Scientist: The target is a transporter from Nitrosomonadales, with this sequence: MKRCKLTFGFSMLMSALYMSEALAGSADYVYTPMVEQGEKEIDFKFGTAKLQDGSRQNVTSLGFGYGVNDFWFTEVYLKRESEAGEGLTIAEWENKFQLTETGKYPIEIGLITEFEAPTSNNNEPYEFKFGPLFQTEFGKLQLNANVLFERKFGPNDADESRFTEMGYQWQAKYRLQPSFELGLQGMGEMGQWNDWTSTSEQTHRFGPAVFGKVSVGNKQAIKYNAALLFGVSDAAPNNTFRMQVEYEF

The starting binder is this nanobody: QVQLVETGGGLVQPGGSLRLSCTASGFTIQFPVMRWVRQAPGKGLEWLSGIRGYEGRTTYADSVKGRFTISRDNAKNTLYLQMNSLQPDDTAVYFCAAFSGELSLESLEISFFEYWGQGTQVTVSS

The two are predicted to dock like this:
């Protein structure tokens, strides 16, 4: 009786820990609220993180995006996550909505929504993410802050307690010149949105970032950003390298 | 000391055109949110157009879309409003405005400031 309960609880704990690590993707980027109608893009992302257990998570994604109108940008990705010799392929549908007319208010506000579905033979849950996006500017300094909510659902029900989790993103970017900008980024996860986990179980990381946009033709540009993020909490990955390159046409 | 000075107002006939200028001193117009606002006689402020940041994205109120064009010359630190097909109900005082902010890391405070020019009168009359 007691042994069966202990075994069951141990299995659920291992499952929960594994799912939490999958949620903290190494290639995550800081969302911004701005949308441009008719913009098409090919989006490449890569991230690699050294986790607290000494293993390394790698994430690669390729996406295609389109600006549907003045306030809506939609994008689909195929994403590959790998950790400790195990891999998961995910299809992702991301939508960005700009809620403010550009330049009408001192703060730009947007909304991100993201649906993820595993497409490999793994029995992993679906995932929905959403949250408000904020951007403002002080001289050459651009600031972004986002609050994100995430919930798992669907076929793998081994863990009865599925919660809406809360996280954040921020960045500060100094606009030196269009092709090269310097900044800082930070990201964190606090656990359940209405019952934050202990500080030692939260993930918080931040570090230096670079950004740029280079015109390569009529209506064609390459945008990039990259960051080195260092864990500043017990559960955070020790170090994370992430990058994103977008071809806009 | 931040200053915005509008010029280019005046009297114009219906259907005419006018270009307003707003010269800034004490800050660079390339980065803040810059906008045009008008106040018709006996009415409140009406936002007309804005231009944001480094990329220079522009937005227009429906009442002026297609007739007015916002632009800037960063070398001259000057914001422009080109007004075409003017009608009598476009008669107003036109203001140039900027949103700017201050971040204090010591007090952990964010303050937003709104800077306004003196306004320039535009009158559309036969």
């Amino acid at each position: 009786m007691k042994r069966c309960k202990l075994t069951f609880g141990f299995s659920m704990l291992m499952s929960a820990l594994y799912m939490s690590e999958a949620l903290a993707g190494s290639a995550d980027y800081v969302y911004t609220p701005m949308v441009e109608q008719g913009e098409k893009e090919i989006d490449f992302k890569f991230g690699t993180a050294k986790l607290q257990d000494g293993s390394r998570q790698n994430v690669t994604s390729l996406g295609f995006g389109y600006g549907v109108n003045d306030f809506w940008f939609t994008e689909v990705y195929l994403k590959r996550e790998s950790e400790a010799g195990e891999g998961l392929t995910i299809a992702e549908w991301e939508n960005k909505f700009q809620l403010t007319e550009t330049g009408k208010y001192p703060i730009e506000i947007g909304l991100i929504t993201e649906f993820e579905a595993p497409t490999s033979n793994n029995n992993e849950p679906y995932e929905f993410k959403f949250g408000p996006l904020f951007q403002t500017e002080f001289g050459k300094l651009q600031l972004n802050a986002n609050v994100l909510f995430e919930r798992k659902f669907g076929p793998n029900d081994a863990d009865e307690s599925r919660f809406t989790e809360m996280g954040y993103q921020w960045q500060a970017k100094y606009r030196l010149q269009p092709s090269f900008e310097l900044g800082l980024q930070g990201m964190g996860e606090m656990g359940q949105w209405n019952d934050w986990t202990s500080t030692s179980e939260q993930t918080h990381r931040f570090g230096p970032a670079v950004f740029g946009k280079v015109s390569v033709g009529n209506k064609q540009a390459i945008k990039y950003n990259a960051a080195l993020l260092f864990g500043v909490s017990d559960a955070a990955p020790n170090n994370t390298f992430r990058m994103q390159v977008e071809y806009e046409f | 000391q931040v200053q915005l000075v509008e010029t280019g107002g005046g009297l114009v006939q219906p259907g005419g055109s006018l270009r307003l200028s707003c010269t800034a001193s004490g800050f660079t117009i390339q980065f803040p949110v810059m906008r045009w606002v008008r106040q018709a006689p006996g009415k409140g402020l009406e936002w007309l157009s804005g231009i944001r940041g480094y990329e220079g994205r522009t937005t227009y109120a429906d009442s002026v879309k297609g007739r007015f064009t916002i632009s800037r010359d960063n070398a001259k630190n000057t914001l422009y409003l080109q007004m075409n097909s003017l009608q009598p109900d476009d008669t107003a005082v036109y203001f140039c405005a900027a949103f700017s902010g201050e971040l204090s890391l010591e007090s952990l405070e964010i303050s937003f400031f709104e800077y306004w020019g003196q306004g320039t009168q535009v009158t559309v009359s036969s």

Colleague: Every structure and binding outcome here is a computer prediction rather than a measurement.

Scientist: The first trial is I110V, in the binder's CDR3, where the isoleucine rests against target F138. What happens?

Colleague: The modelled interaction is about as strong as before. Valine still lies against F138, so the extra carbon of isoleucine seems to add little. The starting sequence remains the working design.

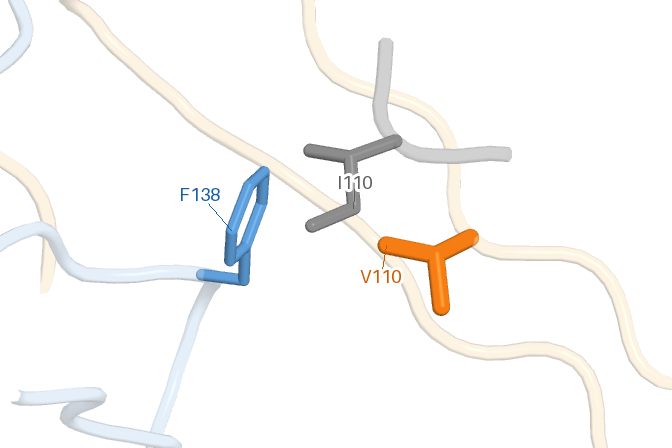
I110V beside target F138, with the old side chain in gray, the new one in orange and the target in blue. Dashes in these pictures mark polar contacts in a single prediction; some don't hold up in repeat predictions, and the text doesn't count them.

Scientist: What about R52L with Y54E, in CDR2? Binder R52 forms salt bridges with target E108 and E137, touches T102, and hydrogen bonds to the backbone of Y105 and P106. Binder Y54 lies against target R175 and P178.

Colleague: The pair comes out behind in the prediction and is dropped. No reliable pose emerges, so there are no new contacts to read. Losing a positive charge and adding a negative one near target glutamates may be unhelpful, but neither mutation can be blamed alone.

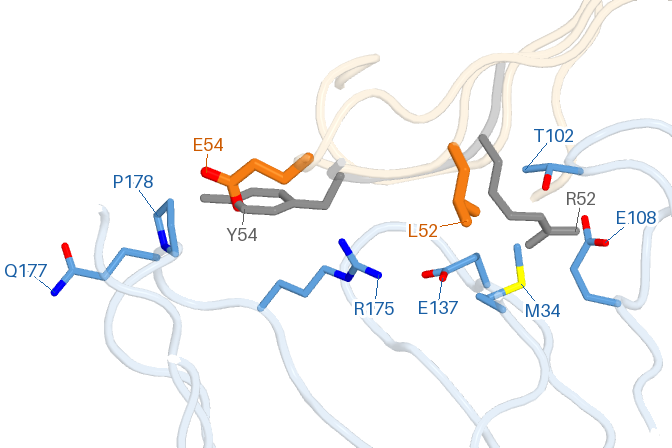
R52L and Y54E, with target T102, E108, E137, R175 and P178.

Scientist: In CDR1, binder F31 touches target G139, K140 and R175. How does F31D fare?

Colleague: The prediction is essentially level, and F31 stays. Aspartate keeps contact with G139 and K140 but loses R175. A negative charge near these basic residues might offset the lost packing, though no salt bridge appears.

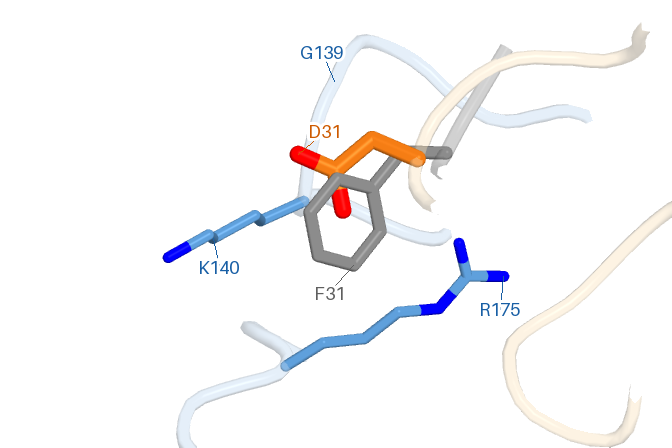
F31D, with target G139, K140 and R175.

Scientist: Binder G101, in CDR3, only grazes target F138. What does G101Y do?

Colleague: The modelled interface deteriorates sharply, and the binder can no longer be placed with confidence. There may be no room for a ring here, or the loop may need a backbone shape that glycine adopts most easily.

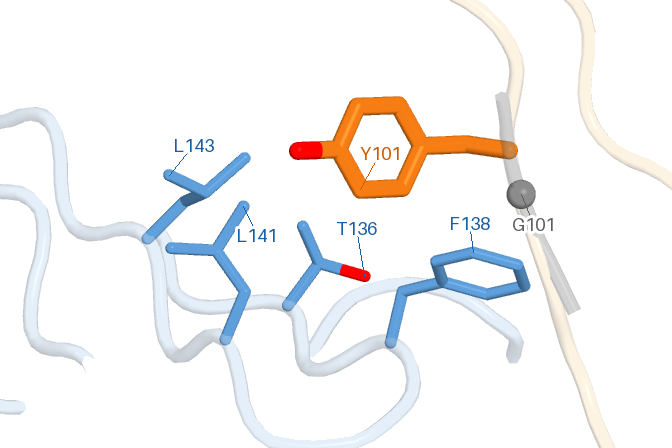
G101Y, with target T136, F138, L141 and L143.

Scientist: And G101F, at that same glycine beside target F138?

Colleague: It is computed to be strongly unfavorable, again without a dependable pose. Phenylalanine lacks tyrosine's hydroxyl, so the likely trouble is their shared bulk or the loss of glycine's flexibility. The working design keeps G101.

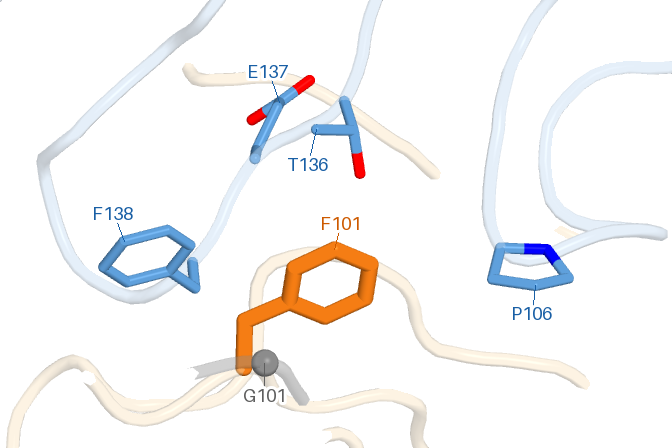
G101F, with target P106, T136, E137 and F138.

Scientist: R52Q replaces the binder arginine that pairs with target E108 and E137. What is the result?

Colleague: The modelled interaction hardly changes in strength, and R52 is retained. Glutamine only packs against target T102, without the salt bridges or the hydrogen bonds to the backbone. Those bonds apparently bring little net benefit, perhaps because charged groups must give up water to form them.

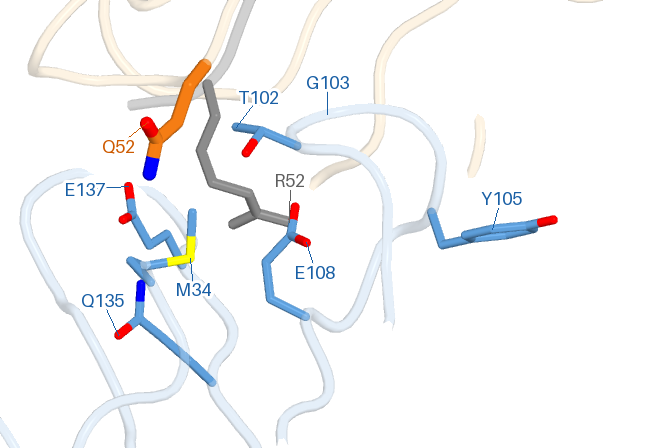
R52Q, with target T102, Y105, E108 and E137.

Scientist: Back at binder I110, which sits against target F138, how does I110A do?

Colleague: The modelled interface improves, and this becomes the working design. Alanine still touches F138, binder L103 now packs there too, and binder R57 gains a hydrogen bond to the backbone of target M34. Plausibly, alanine frees enough space for CDR3 to settle around F138, whereas valine does not.

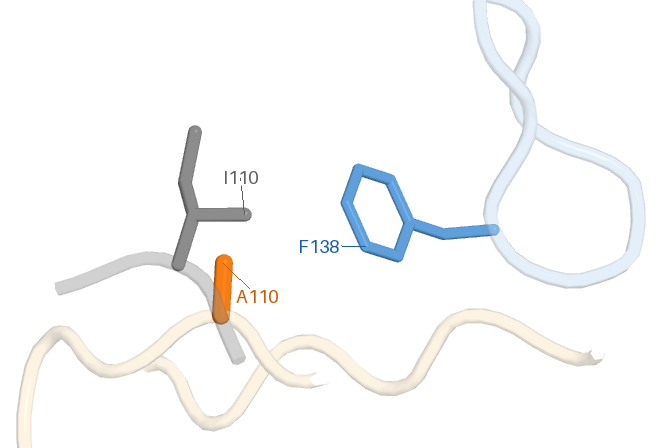
I110A beside target F138.

Scientist: On that background, the next trial is V33T in CDR1. The valine contacts target G103. What follows?

Colleague: The modelled interaction gets stronger, so V33T joins I110A. Threonine packs against target T102 and G103, and hydrogen bonds to target E137 through both side chain and backbone. Binder R35 picks up contacts with target G103 and K104, while binder R52 loses its hydrogen bonds to target Y105 and P106 and its packing on E108. Threonine is close to valine in shape, so it probably fits the same space while offering the glutamate a hydroxyl.

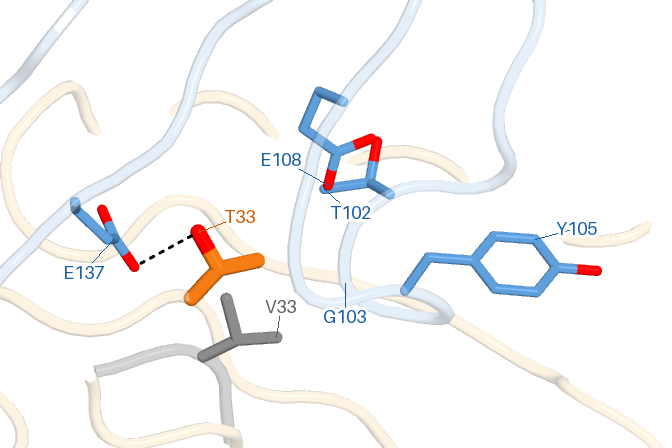
V33T, with target T102, G103 and E137.

Scientist: Binder F99, in CDR3, lies across target K104, Y105 and P106. What about F99I?

Colleague: It comes out far behind in the prediction. Isoleucine reaches Y105 and P106 but not K104. Binder R35 gains a hydrogen bond to that lysine's backbone, but binder T33 loses its packing on target T102 and its backbone bond to E137. The broad ring probably both covers this loop and helps position CDR1, and it stays.

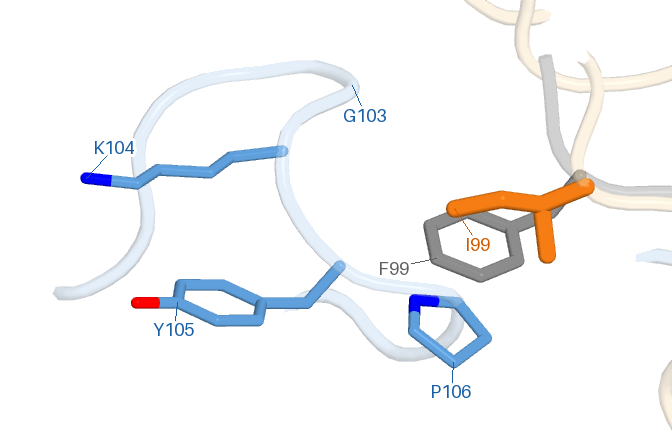
F99I, with target G103, K104, Y105 and P106.

Scientist: S111G removes a CDR3 side chain that only brushes target F138. How does that turn out?

Colleague: The modelled interaction gets much weaker, so the serine is kept. Glycine brushes F138 just as lightly, and the local contacts don't explain the drop. Farther off, binder T33 loses its hydrogen bonds to target E137 and its contact with T102. A more flexible CDR3 may change how the whole binder sits.

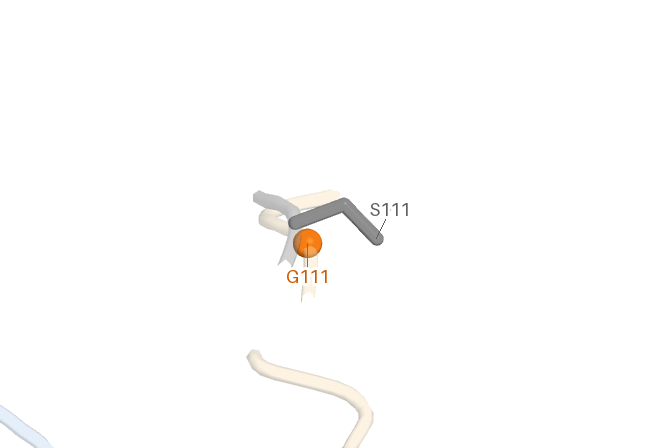
S111G, with no target residue close enough to be drawn.

Scientist: In CDR2, binder G50 makes glancing contact with target T102. What does G50D give?

Colleague: The mutation is computed to be highly unfavorable and is discarded. With no trustworthy pose, the reason is a guess: aspartate may crowd a tight spot, or bring negative charge too near target E101.

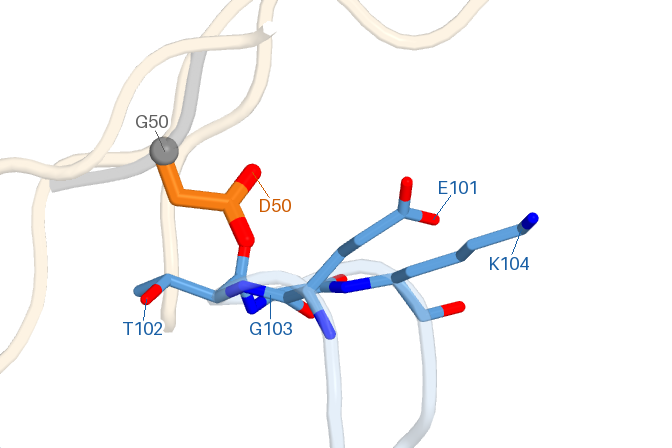
G50D overlaid on the earlier pose, with target E101, T102, G103 and K104.

Scientist: Now take R35K in CDR1 with E55T in CDR2. Binder R35 packs against target G103 and K104 and hydrogen bonds to the G103 backbone. Binder E55 just skims target Q142, K173 and R175.

Colleague: Together they make the modelled interface deteriorate badly, and neither is kept. The pose shifts, the lysine scarcely reaches G103 and K104, and the threonine has no consistent contact. Binder R57 and T59 gain hydrogen bonds to the target backbone, but binder T33 loses its bonds to target E137. Lysine may be unable to replace arginine's flat, hydrogen-bonding tip, although E55T could also contribute.

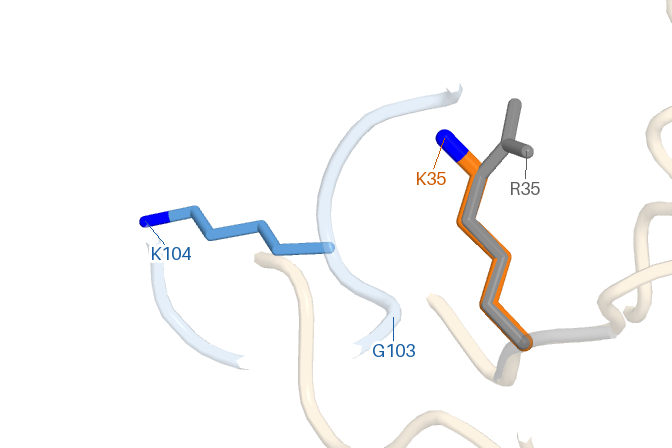
R35K, with target G103 and K104.

Scientist: What about R57Y with F99V? In the working design, CDR2's R57 forms salt bridges with target E36, E39 and E248, close to the like charge of target K223. Binder F99 covers target K104, Y105 and P106.

Colleague: This variant falls well behind in the prediction and is set aside. Tyrosine rests on target M34 with the salt bridges gone, and valine touches only P106. Shrinking position 99 could account for much of this, given F99I, so the cost of losing R57 remains uncertain.

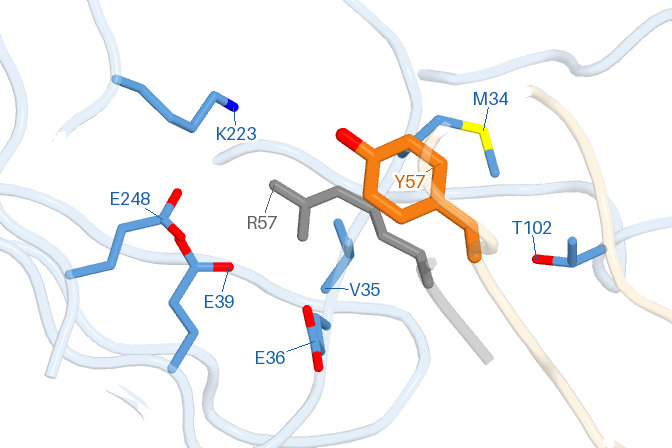
R57Y, with target M34, E36, E39, K223 and E248.

Scientist: Another trial combines R52L and G101R. Binder R52 now touches target M34 and pairs with E137, near the positive charge of target R175. Binder G101 lightly meets target E137, F138 and G139. What happens?

Colleague: The modelled interaction is far weaker, with no convincing pose, and both mutations are dropped. A long side chain at 101 is a plausible cause, as with the aromatics. Leucine at 52 also appears in an earlier losing pair, however, so it cannot be cleared.

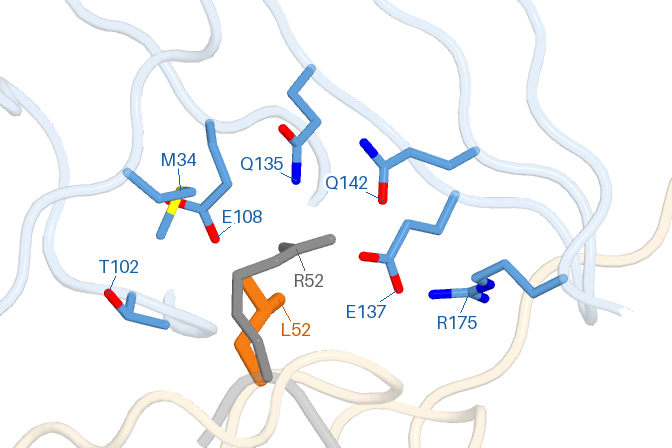
R52L, with target M34, T102, E137 and R175.

Scientist: And R35Q with G101F? That changes the binder arginine on target G103 and K104, and the glycine beside target F138.

Colleague: The combination is computed to be very unfavorable, and the binder's placement is uncertain. G101F alone is already damaging in the starting design, so this says little about glutamine at 35. The working design is unchanged.

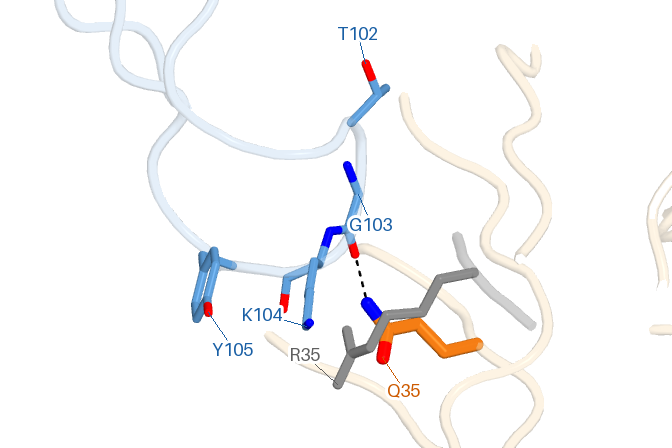
R35Q, with target T102, G103, K104 and Y105.

Scientist: In CDR3, binder L103 leans on target F138, and binder F112 on target P106 and F138. How do L103M and F112S fare together?

Colleague: The modelled interface deteriorates greatly, leaving no clear pose, and neither is adopted. Replacing a ring with a small polar serine probably uncovers a hydrophobic patch. Methionine is the milder change, but its effect isn't separated.

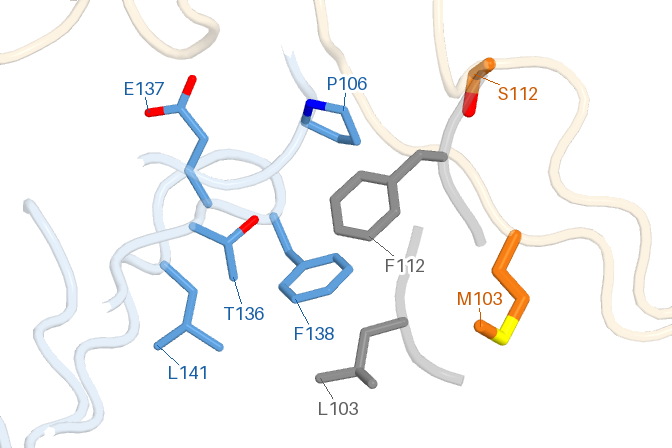
F112S and L103M overlaid on the earlier pose, with target P106, T136, F138 and L141.

Scientist: What about F112W with E114D, also in CDR3? Binder F112 contacts target P106 and F138, while binder E114 has no lasting contact with the target.

Colleague: The pair comes out ahead in the prediction and enters the working design. Tryptophan packs against target P106, I107, T136 and F138 and hydrogen bonds to T136, while the aspartate makes no steady contact either. Binder Y54 also gains packing on target Q177, though binder R57 comes near the like charge of target K213. The larger ring and its NH donor are the likelier explanation, but no variant isolates them from E114D.

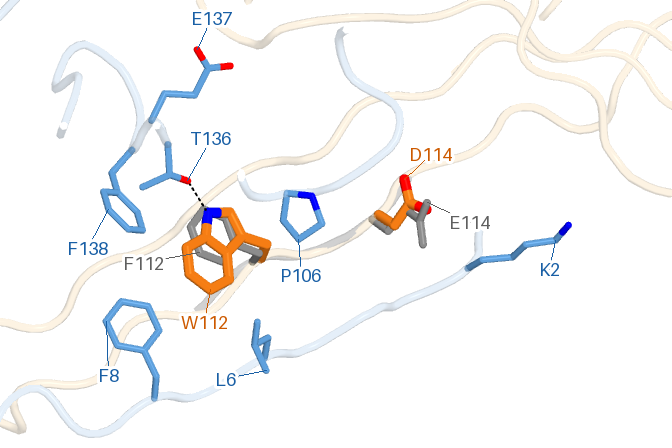
F112W and E114D, with target P106, T136, E137 and F138.

Scientist: Which design is best overall?

Colleague: The one carrying V33T, I110A, F112W and E114D. It comes out far ahead of the start in the prediction, with a confidently modelled interface. Its sequence is: QVQLVETGGGLVQPGGSLRLSCTASGFTIQFPTMRWVRQAPGKGLEWLSGIRGYEGRTTYADSVKGRFTISRDNAKNTLYLQMNSLQPDDTAVYFCAAFSGELSLESLEASWFDYWGQGTQVTVSS

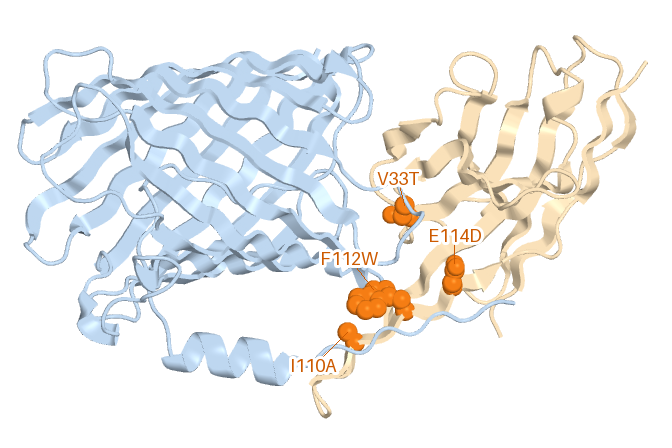
The whole final complex, with the target in pale blue, the binder in pale orange and the side chains that differ from the start as orange spheres.

Scientist: So what does this target want from a binder?

Colleague: The predictions favor hydrophobic cover over target P106 and F138. On the binder, that means phenylalanine at 99, a large aromatic at 112 and a small alanine at 110, with L103 packing alongside. They also favor well-placed polar groups: threonine at 33 for target E137, and probably arginine at 35 for the backbone of target G103. Around these, binder W47 and T59 meet target T102, binder Y54 lies by target R175 and P178, and binder R57 and K65 pair with acidic target residues.

Binder positions 31 and 52 look more tolerant, at least of aspartate and glutamine respectively in the starting design. The predictions argue against bulk at 101, aspartate at 50, glycine at 111 and smaller side chains at 99 or, probably, 112. Binder G50, G101 and S111 hardly touch the target, yet the modelled interface favors keeping each of them.